Substitutions in a nanobody against a Bacillota CBS domain-containing protein

The nanobody covers a surface of this CBS domain-containing protein that is built mostly from loops, with contributions from strand and helix. The patch mixes hydrophobic side chains, charged groups and accessible backbone. All structures and binding outcomes here are computed predictions, not experimental measurements.

Target sequence: MHSRFVTLNGDEEVGVALNTMNERRVNGAPVVDKDNNLIGIVVKHDLYKFLTERGRYPKYPLDRAMTYKVITATEDEDIVTVAKRLRRHDIMAVPVVDGLKVIGLVSLEDIVDYFINQNTNE

Starting nanobody, numbered sequentially rather than by an antibody scheme: QVQLVESGGGLVQAGGSLRLSCGASGTLSSNTIMGWYRQASGKQRELVASILYGGYARYADSVKGRFTISRDNAKNTVYLQMNSLKPEDTAVYYCKAESMLLDDEDEYWGQGTQVTVSS

Predicted starting complex, target first:
């Protein structure tokens, strides 16, 4: 399952990250270090919420707004298991990882598209 | 099981430096966050710095620029270099190991080491 995703760097600015996510039309992104190791996750909604707090501004480093305790998936997991995990934790996306290396992202949107394609192709 | 043992605390004059070490017994996974917390008398325990397996570090604003966290994964050891120490840095410093994975709630604490900064 291929999803459109980008990775973001923890020392990027929140405003720059929002622009990237808007330009690339993604709602969630893994945050990685320079070696592509997972360090957190951001969702566009959370970045907007971060900017509504007093004293917050777009030049803040992304790692001040990201989620450090993450839920992940592996490539060999079944799509329904991942969907249940997203719903159980009330989250919209999880990074797909091999060890710490980010290899993808799975969103509720991706899962919906998968089942739509199953119904249109079969 | 993981045991954490801190060392390097002590008495130091303001402006001085100390280096704390925390050695872990047992196996730490690549998902392990190592960190230093401190608790001053009458205050709540607060994060000082944390570091991921790959070396990505995060600092409390009050210590940024003065303290440096590092880890040696081969030795299962995390360090806190504390420079330009101030009396308000006086506290018991605790080493912590925890998983970055939300569903893994294992966490381990050291017994703490006292740091006292005199003026």
């Amino acid at each position: 399952m291929h999803s459109r995703f980008v990775t973001l760097n923890g020392d990027e600015e929140v405003g720059v990250a929002l622009n990237t996510m808007n330009e690339r039309r993604v709602n969630g992104a893994p945050v990685v270090d320079k070696d592509n190791n997972l360090i957190g996750i951001v969702v566009k909604h959370d970045l907007y919420k971060f900017l509504t707090e007093r004293g917050r501004y777009p030049k803040y480093p992304l790692d001040r707004a990201m989620t450090y305790k993450v839920i992940t998936a592996t490539e060999d997991e079944d799509i329904v298991t991942v969907a249940k995990r997203l719903r159980r934790h009330d989250i919209m996306a999880v990074p797909v990882v091999d060890g710490l290396k980010v290899i993808g992202l799975v969103s509720l949107e991706d899962i919906v598209d998968y089942f739509i394609n199953q119904n249109t192709n079969e | 099981q993981v045991q954490l043992v801190e060392s390097g605390g002590g008495l130091v004059q303001a402006g001085g430096s100390l280096r704390l070490s925390c050695g872990a017994s047992g196996t730490l996974s690549s998902n392990t966050i190592m960190g230093w917390y401190r608790q001053a008398s009458g205050k709540q325990r607060e994060l000082v710095a944390s570091i991921l397996y790959g070396g990505y570090a995060r600092y409390a604003d009050s210590v940024k620029g003065r303290f440096t966290i590092s880890r040696d994964n081969a030795k299962n050891t995390v360090y806190l270099q504390m420079n330009s120490l101030k009396p308000e840095d006086t506290a018991v410093y605790y080493c912590k190991a925890e998983s970055m994975l939300l569903d893994d709630e294992d966490e381990y604490w050291g017994q703490g080491t006292q740091v006292t900064v005199s003026s």

In the starting model, CDR3 hydrogen-bonds to the backbone of target Val70 and forms a salt bridge with target Lys69. CDR2 covers target Ile39, Asp63 and Tyr68, while binder Ser30 and Tyr53 rest against target Leu100. Each mutant is made from the running best, initially this design, and every substitution is in the binder.

L28I with M100L is predicted to destabilize the complex greatly. Binder Leu28 has no lasting target contact, whereas Met100 in CDR3 lies against target Leu38, Ile39 and Val70. Branched leucine may fit there less well than flexible methionine, but the mutant cannot be placed reliably and neither substitution is isolated.

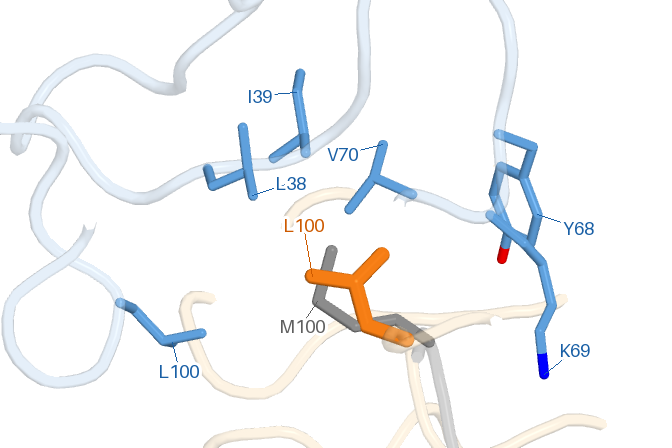
M100L is shown near target Leu38, Ile39 and Val70, with the old side chain gray, the new one orange and target residues blue. Each close-up shows one of several predicted models, with close polar atoms joined by dashes; the text goes by what most predictions agree on, which may be fewer bonds.

Versus the running best, the L101F and D104L mutant is predicted to be the weaker binder. In CDR3, phenylalanine turns a glancing contact with target Thr72 into packing, while position 104 loses its slight contact with target Lys69. Binder Asp103 gains a salt bridge to target Arg85, so the contacts do not readily explain the decline.

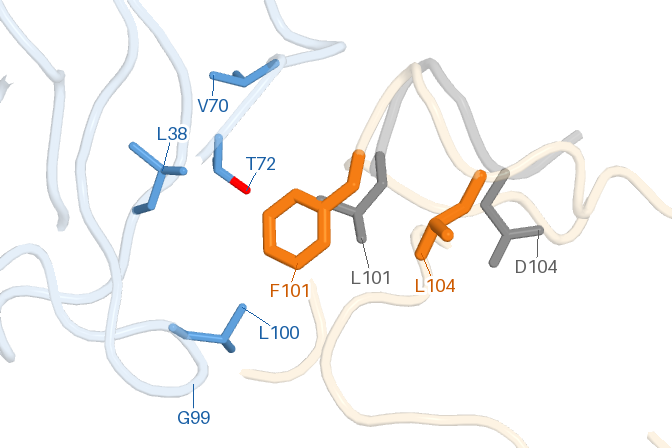
L101F and D104L are shown with target Val70, Thr72 and Leu100.

R58G with D103L produces much looser modelled binding, with no dependable pose. Binder Arg58 in CDR2 normally lies against and hydrogen-bonds to target Tyr68, and binder Asp103 hydrogen-bonds to target His89. Neither replacement can form side-chain hydrogen bonds, which may account for the loss.

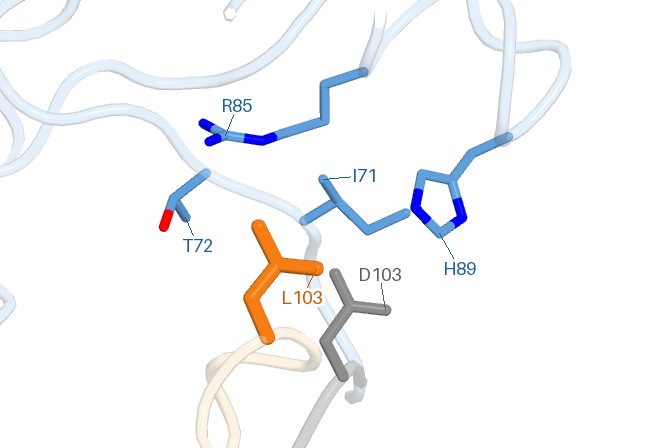
D103L is shown with target Ile71, Arg85 and His89.

For N31F with L101M, predicted binding is up, and the mutant becomes the running best. In CDR1, Phe31 presses against target Leu100, which asparagine only grazes, and binder Met101 makes fuller contact with target Thr72. An aromatic ring plausibly suits the leucine better than a polar amide does, although either substitution could contribute.

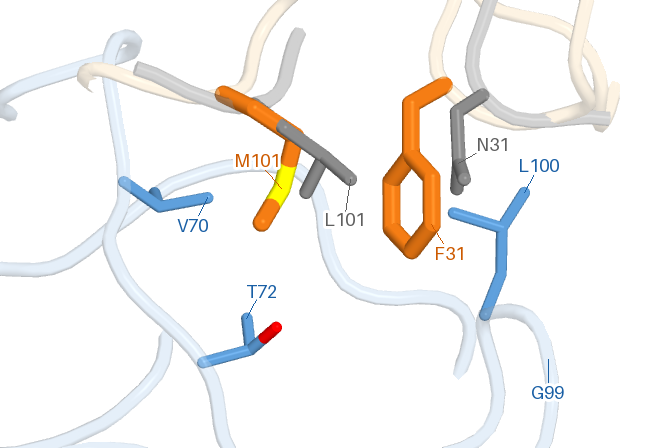
L101M and N31F are shown with target Val70, Thr72, Gly99 and Leu100.

Much weaker binding is computed for L52V, Y56E and S99T together, and their arrangement on the target is uncertain. In the running best, binder Leu52 and Tyr56 cover target Ile39, and binder Ser99 makes a backbone hydrogen bond to target Lys69. The tyrosine also meets target Asp33 and Asp63, which might repel a glutamate.

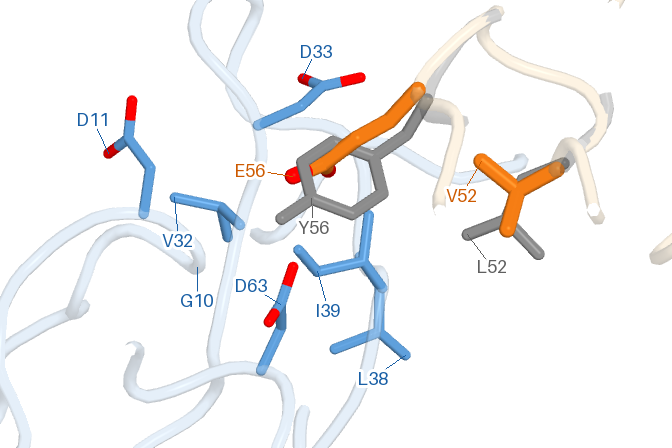
Y56E and L52V are overlaid on the earlier pose, near target Asp33, Ile39 and Asp63.

The predicted effect of S99T with L102G is strongly detrimental. Binder Thr99 loses the hydrogen bond to target Lys69. Glycine gives up the leucine's packing against target Lys69 and Ile71 and its backbone pairing with target Val70. New polar contacts with target Thr72, Arg85 and His89 apparently fail to compensate.

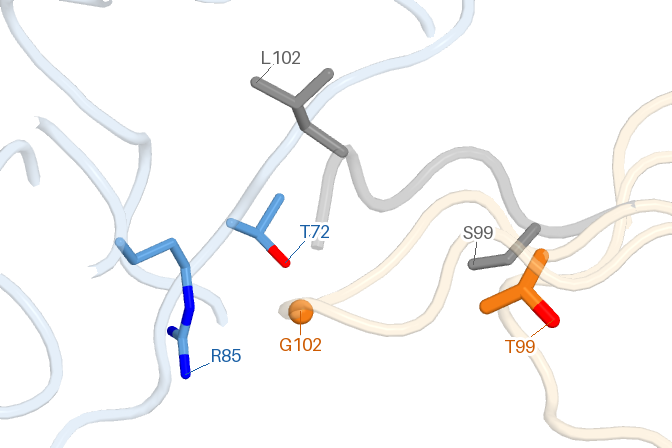
L102G and S99T are shown with target Thr72 and Arg85, the old binder overlaid on the new pose.

Y56W, A57T and L102M together are predicted to stabilize the complex, and all are carried forward. Binder Trp56 loses the tyrosine's hydrogen bond to target Asp63 but keeps its packing and extends to target Gly10 and Asp11, a plausible benefit of the larger ring. Binder Thr57 makes no persistent contact, and Met102 preserves the leucine's interactions. Elsewhere, binder Phe31 reaches target Gly99, while target Arg64 loses both its salt bridge to binder Asp61 and its proximity to the like-charged binder Lys64.

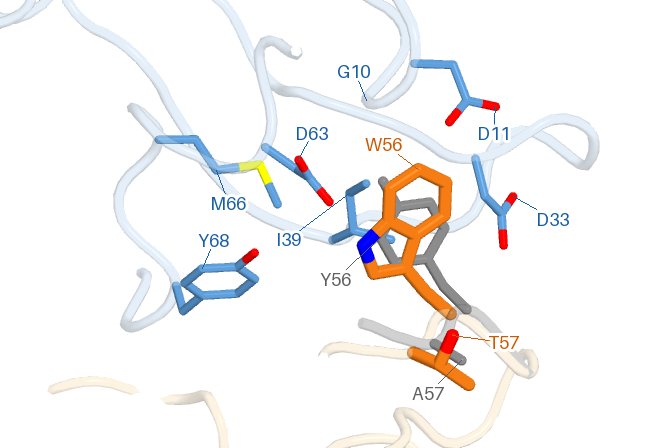
Y56W and A57T are shown with target Gly10, Asp11, Ile39 and Asp63.

The W56Y and D104E mutant is expected to bind more weakly than the running best. Tyrosine regains the hydrogen bond to target Asp63 but gives up target Gly10, Asp11 and Asp33. Either acid at binder position 104 merely brushes target Lys69, suggesting that the tryptophan's broad coverage outweighs that bond.

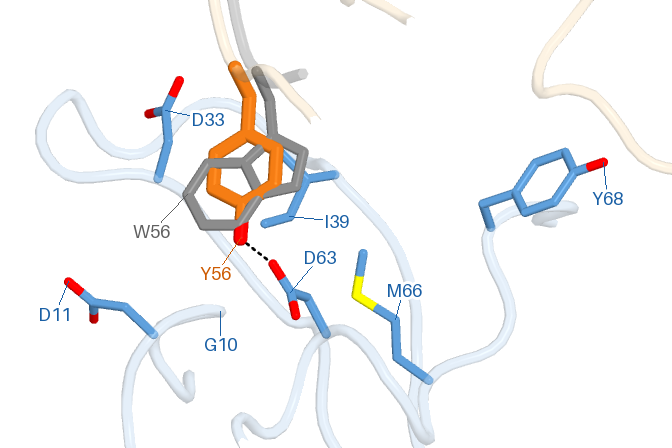
W56Y is shown with target Gly10, Asp11, Asp33 and Asp63.

S30I with M101L produces tighter predicted binding and becomes the running best. In CDR1, Ile30 keeps the serine's contact with target Leu100 and adds target Gly99, which binder Phe31 relinquishes. The restored binder Leu101 only skims target Val70 and Thr72, so the added nonpolar surface at position 30 is the likelier, though unproven, cause.

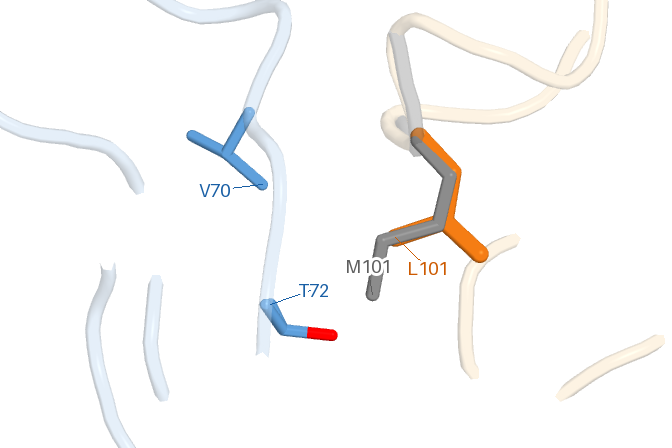
M101L is shown with target Val70 and Thr72.

For L52V with E98V, computed binding is sharply down. Binder Val52 is shorter than leucine and scarcely reaches target Ile39, while binder Val98 cannot keep the glutamate's salt bridge to target Lys69. Either loss could be responsible.

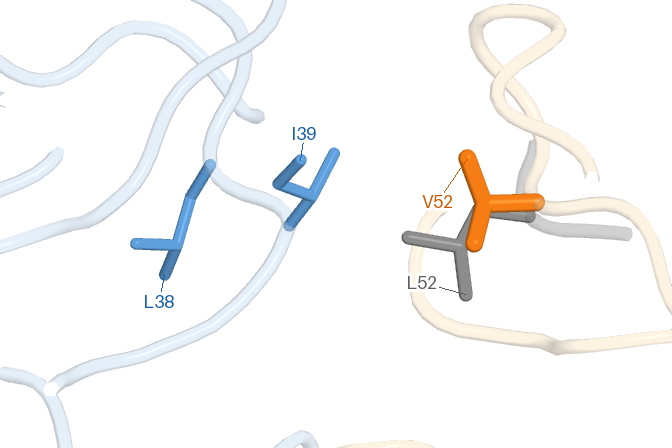
L52V is shown with target Leu38 and Ile39.

Far weaker binding is computed for W56R, M100L and M102K together, and no credible placement emerges. The mutant replaces the broad CDR2 ring and the methionine beside target Lys69 with positive charges, and again puts leucine at binder position 100. Lost packing and repulsion between the lysines are possible causes.

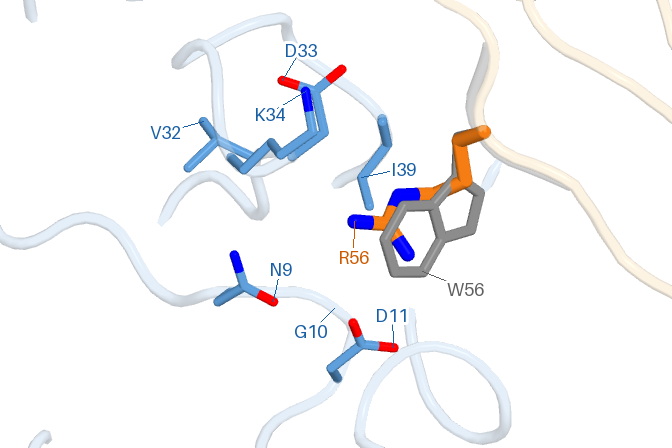
W56R is overlaid on the earlier pose, near target Gly10, Asp11, Asp33 and Ile39.

The modelled effect of F31S with T57Y is strongly detrimental. Binder Tyr57 adds hydrogen bonds to target Asp63, Arg64 and Tyr68, where threonine has almost no contact. Binder Ser31 still meets target Leu100, but binder Tyr53 no longer does. Reduced aromatic cover of that leucine may matter, though the contacts leave the size of the drop unexplained.

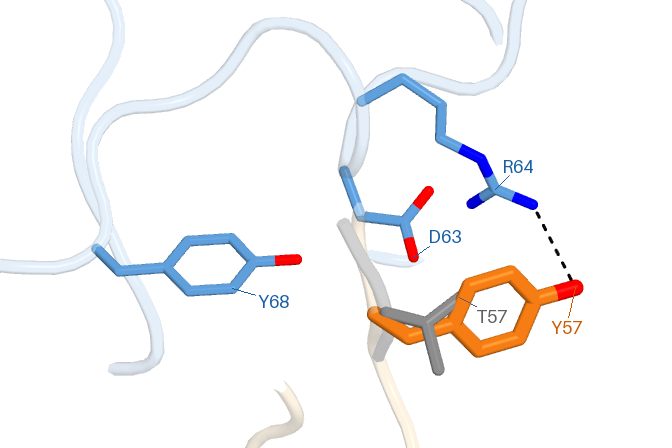
T57Y is shown with target Asp63, Arg64 and Tyr68, the old binder overlaid on the new pose.

M100P with M102Y is predicted to destabilize the complex greatly. Both positions keep their backbone bonds to target Val70, but proline trades target Leu38 for Leu100, and tyrosine trades target Lys69 for His89. The nanobody shifts, separating binder Ile30 from target Gly99 and binder Tyr53 from target Leu100. These stiffer residues may fit only at the expense of the other loops.

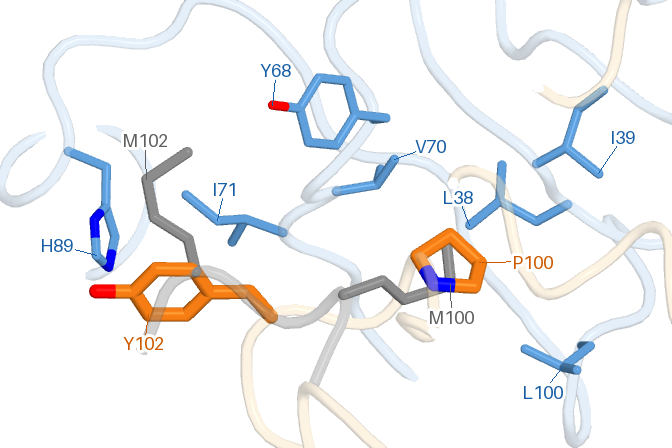
M100P and M102Y are shown with target Ile39, Val70, Ile71 and His89.

The F31T and D103S mutant is predicted to be a weaker binder than the running best. Binder Thr31 hardly reaches target Leu100, and binder Ser103 loses the aspartate's packing against target Ile71. The smaller side chains may also loosen their surroundings, since binder Tyr53 loses its packing and binder Glu98 its salt bridge.

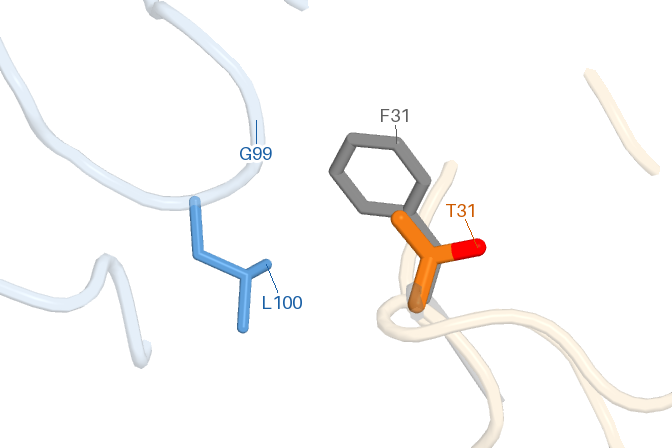
F31T is shown with target Gly99 and Leu100.

I30W with R58W produces much looser computed binding. Binder Trp30 covers the same residues as isoleucine, whereas binder Trp58 leaves target Tyr68 for Arg64. The salt bridge to target Lys69 also disappears. Lost polar contacts are a plausible cause, although excess bulk in CDR1 cannot be excluded.

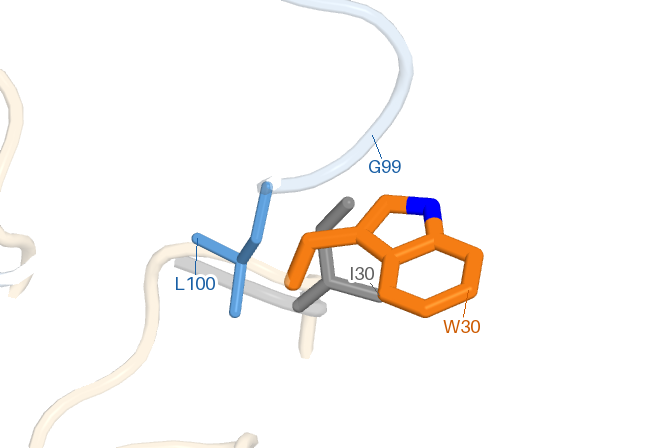
I30W is shown with target Gly99 and Leu100.

For G54P, W56H and R58M together, predicted binding is sharply down, and the pose is unresolved. Proline constrains CDR2 at a glycine near target Asp33 and Asn37, histidine offers less surface than tryptophan, and methionine lacks the arginine's polar group for target Tyr68. Any of these could contribute.

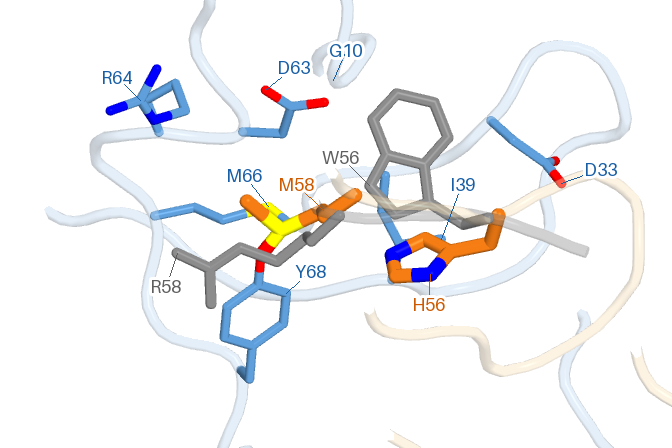
W56H and R58M are shown with target Asp33, Ile39, Asp63 and Tyr68.

The best design overall carries S30I, N31F, Y56W, A57T and L102M, with position 101 back to leucine. Its interface is modelled with confidence, and it is predicted to bind far better than the starting nanobody.

Final sequence: QVQLVESGGGLVQAGGSLRLSCGASGTLSIFTIMGWYRQASGKQRELVASILYGGWTRYADSVKGRFTISRDNAKNTVYLQMNSLKPEDTAVYYCKAESMLMDDEDEYWGQGTQVTVSS

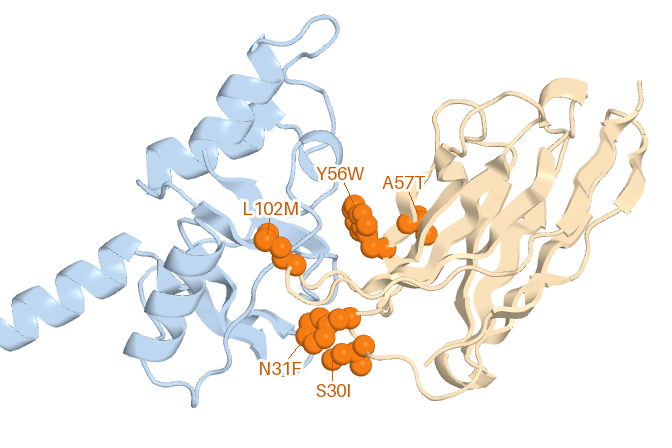
The final complex is shown with the target pale blue, the binder pale orange and side chains that differ from the start as orange spheres.

The predictions favor nonpolar cover of target Gly99 and Leu100, supplied by binder Ile30, Phe31 and Tyr53. In CDR2 they favor a full-length Leu52 against target Ile39, a broad aromatic ring at binder position 56, and a hydrogen-bonding Arg58 beside target Tyr68. In CDR3 they favor an acidic Glu98 opposite target Lys69, a small Ser99, and flexible hydrophobic residues at binder positions 100 and 102, here both methionine, that pair with the backbone of target Val70. Because substitutions come in groups, these individual preferences are inferences. The predictions argue against small polar residues at binder position 31, valine at 52, charge at 56, replacement of Arg58 or Met100, and new contacts gained at the cost of this core.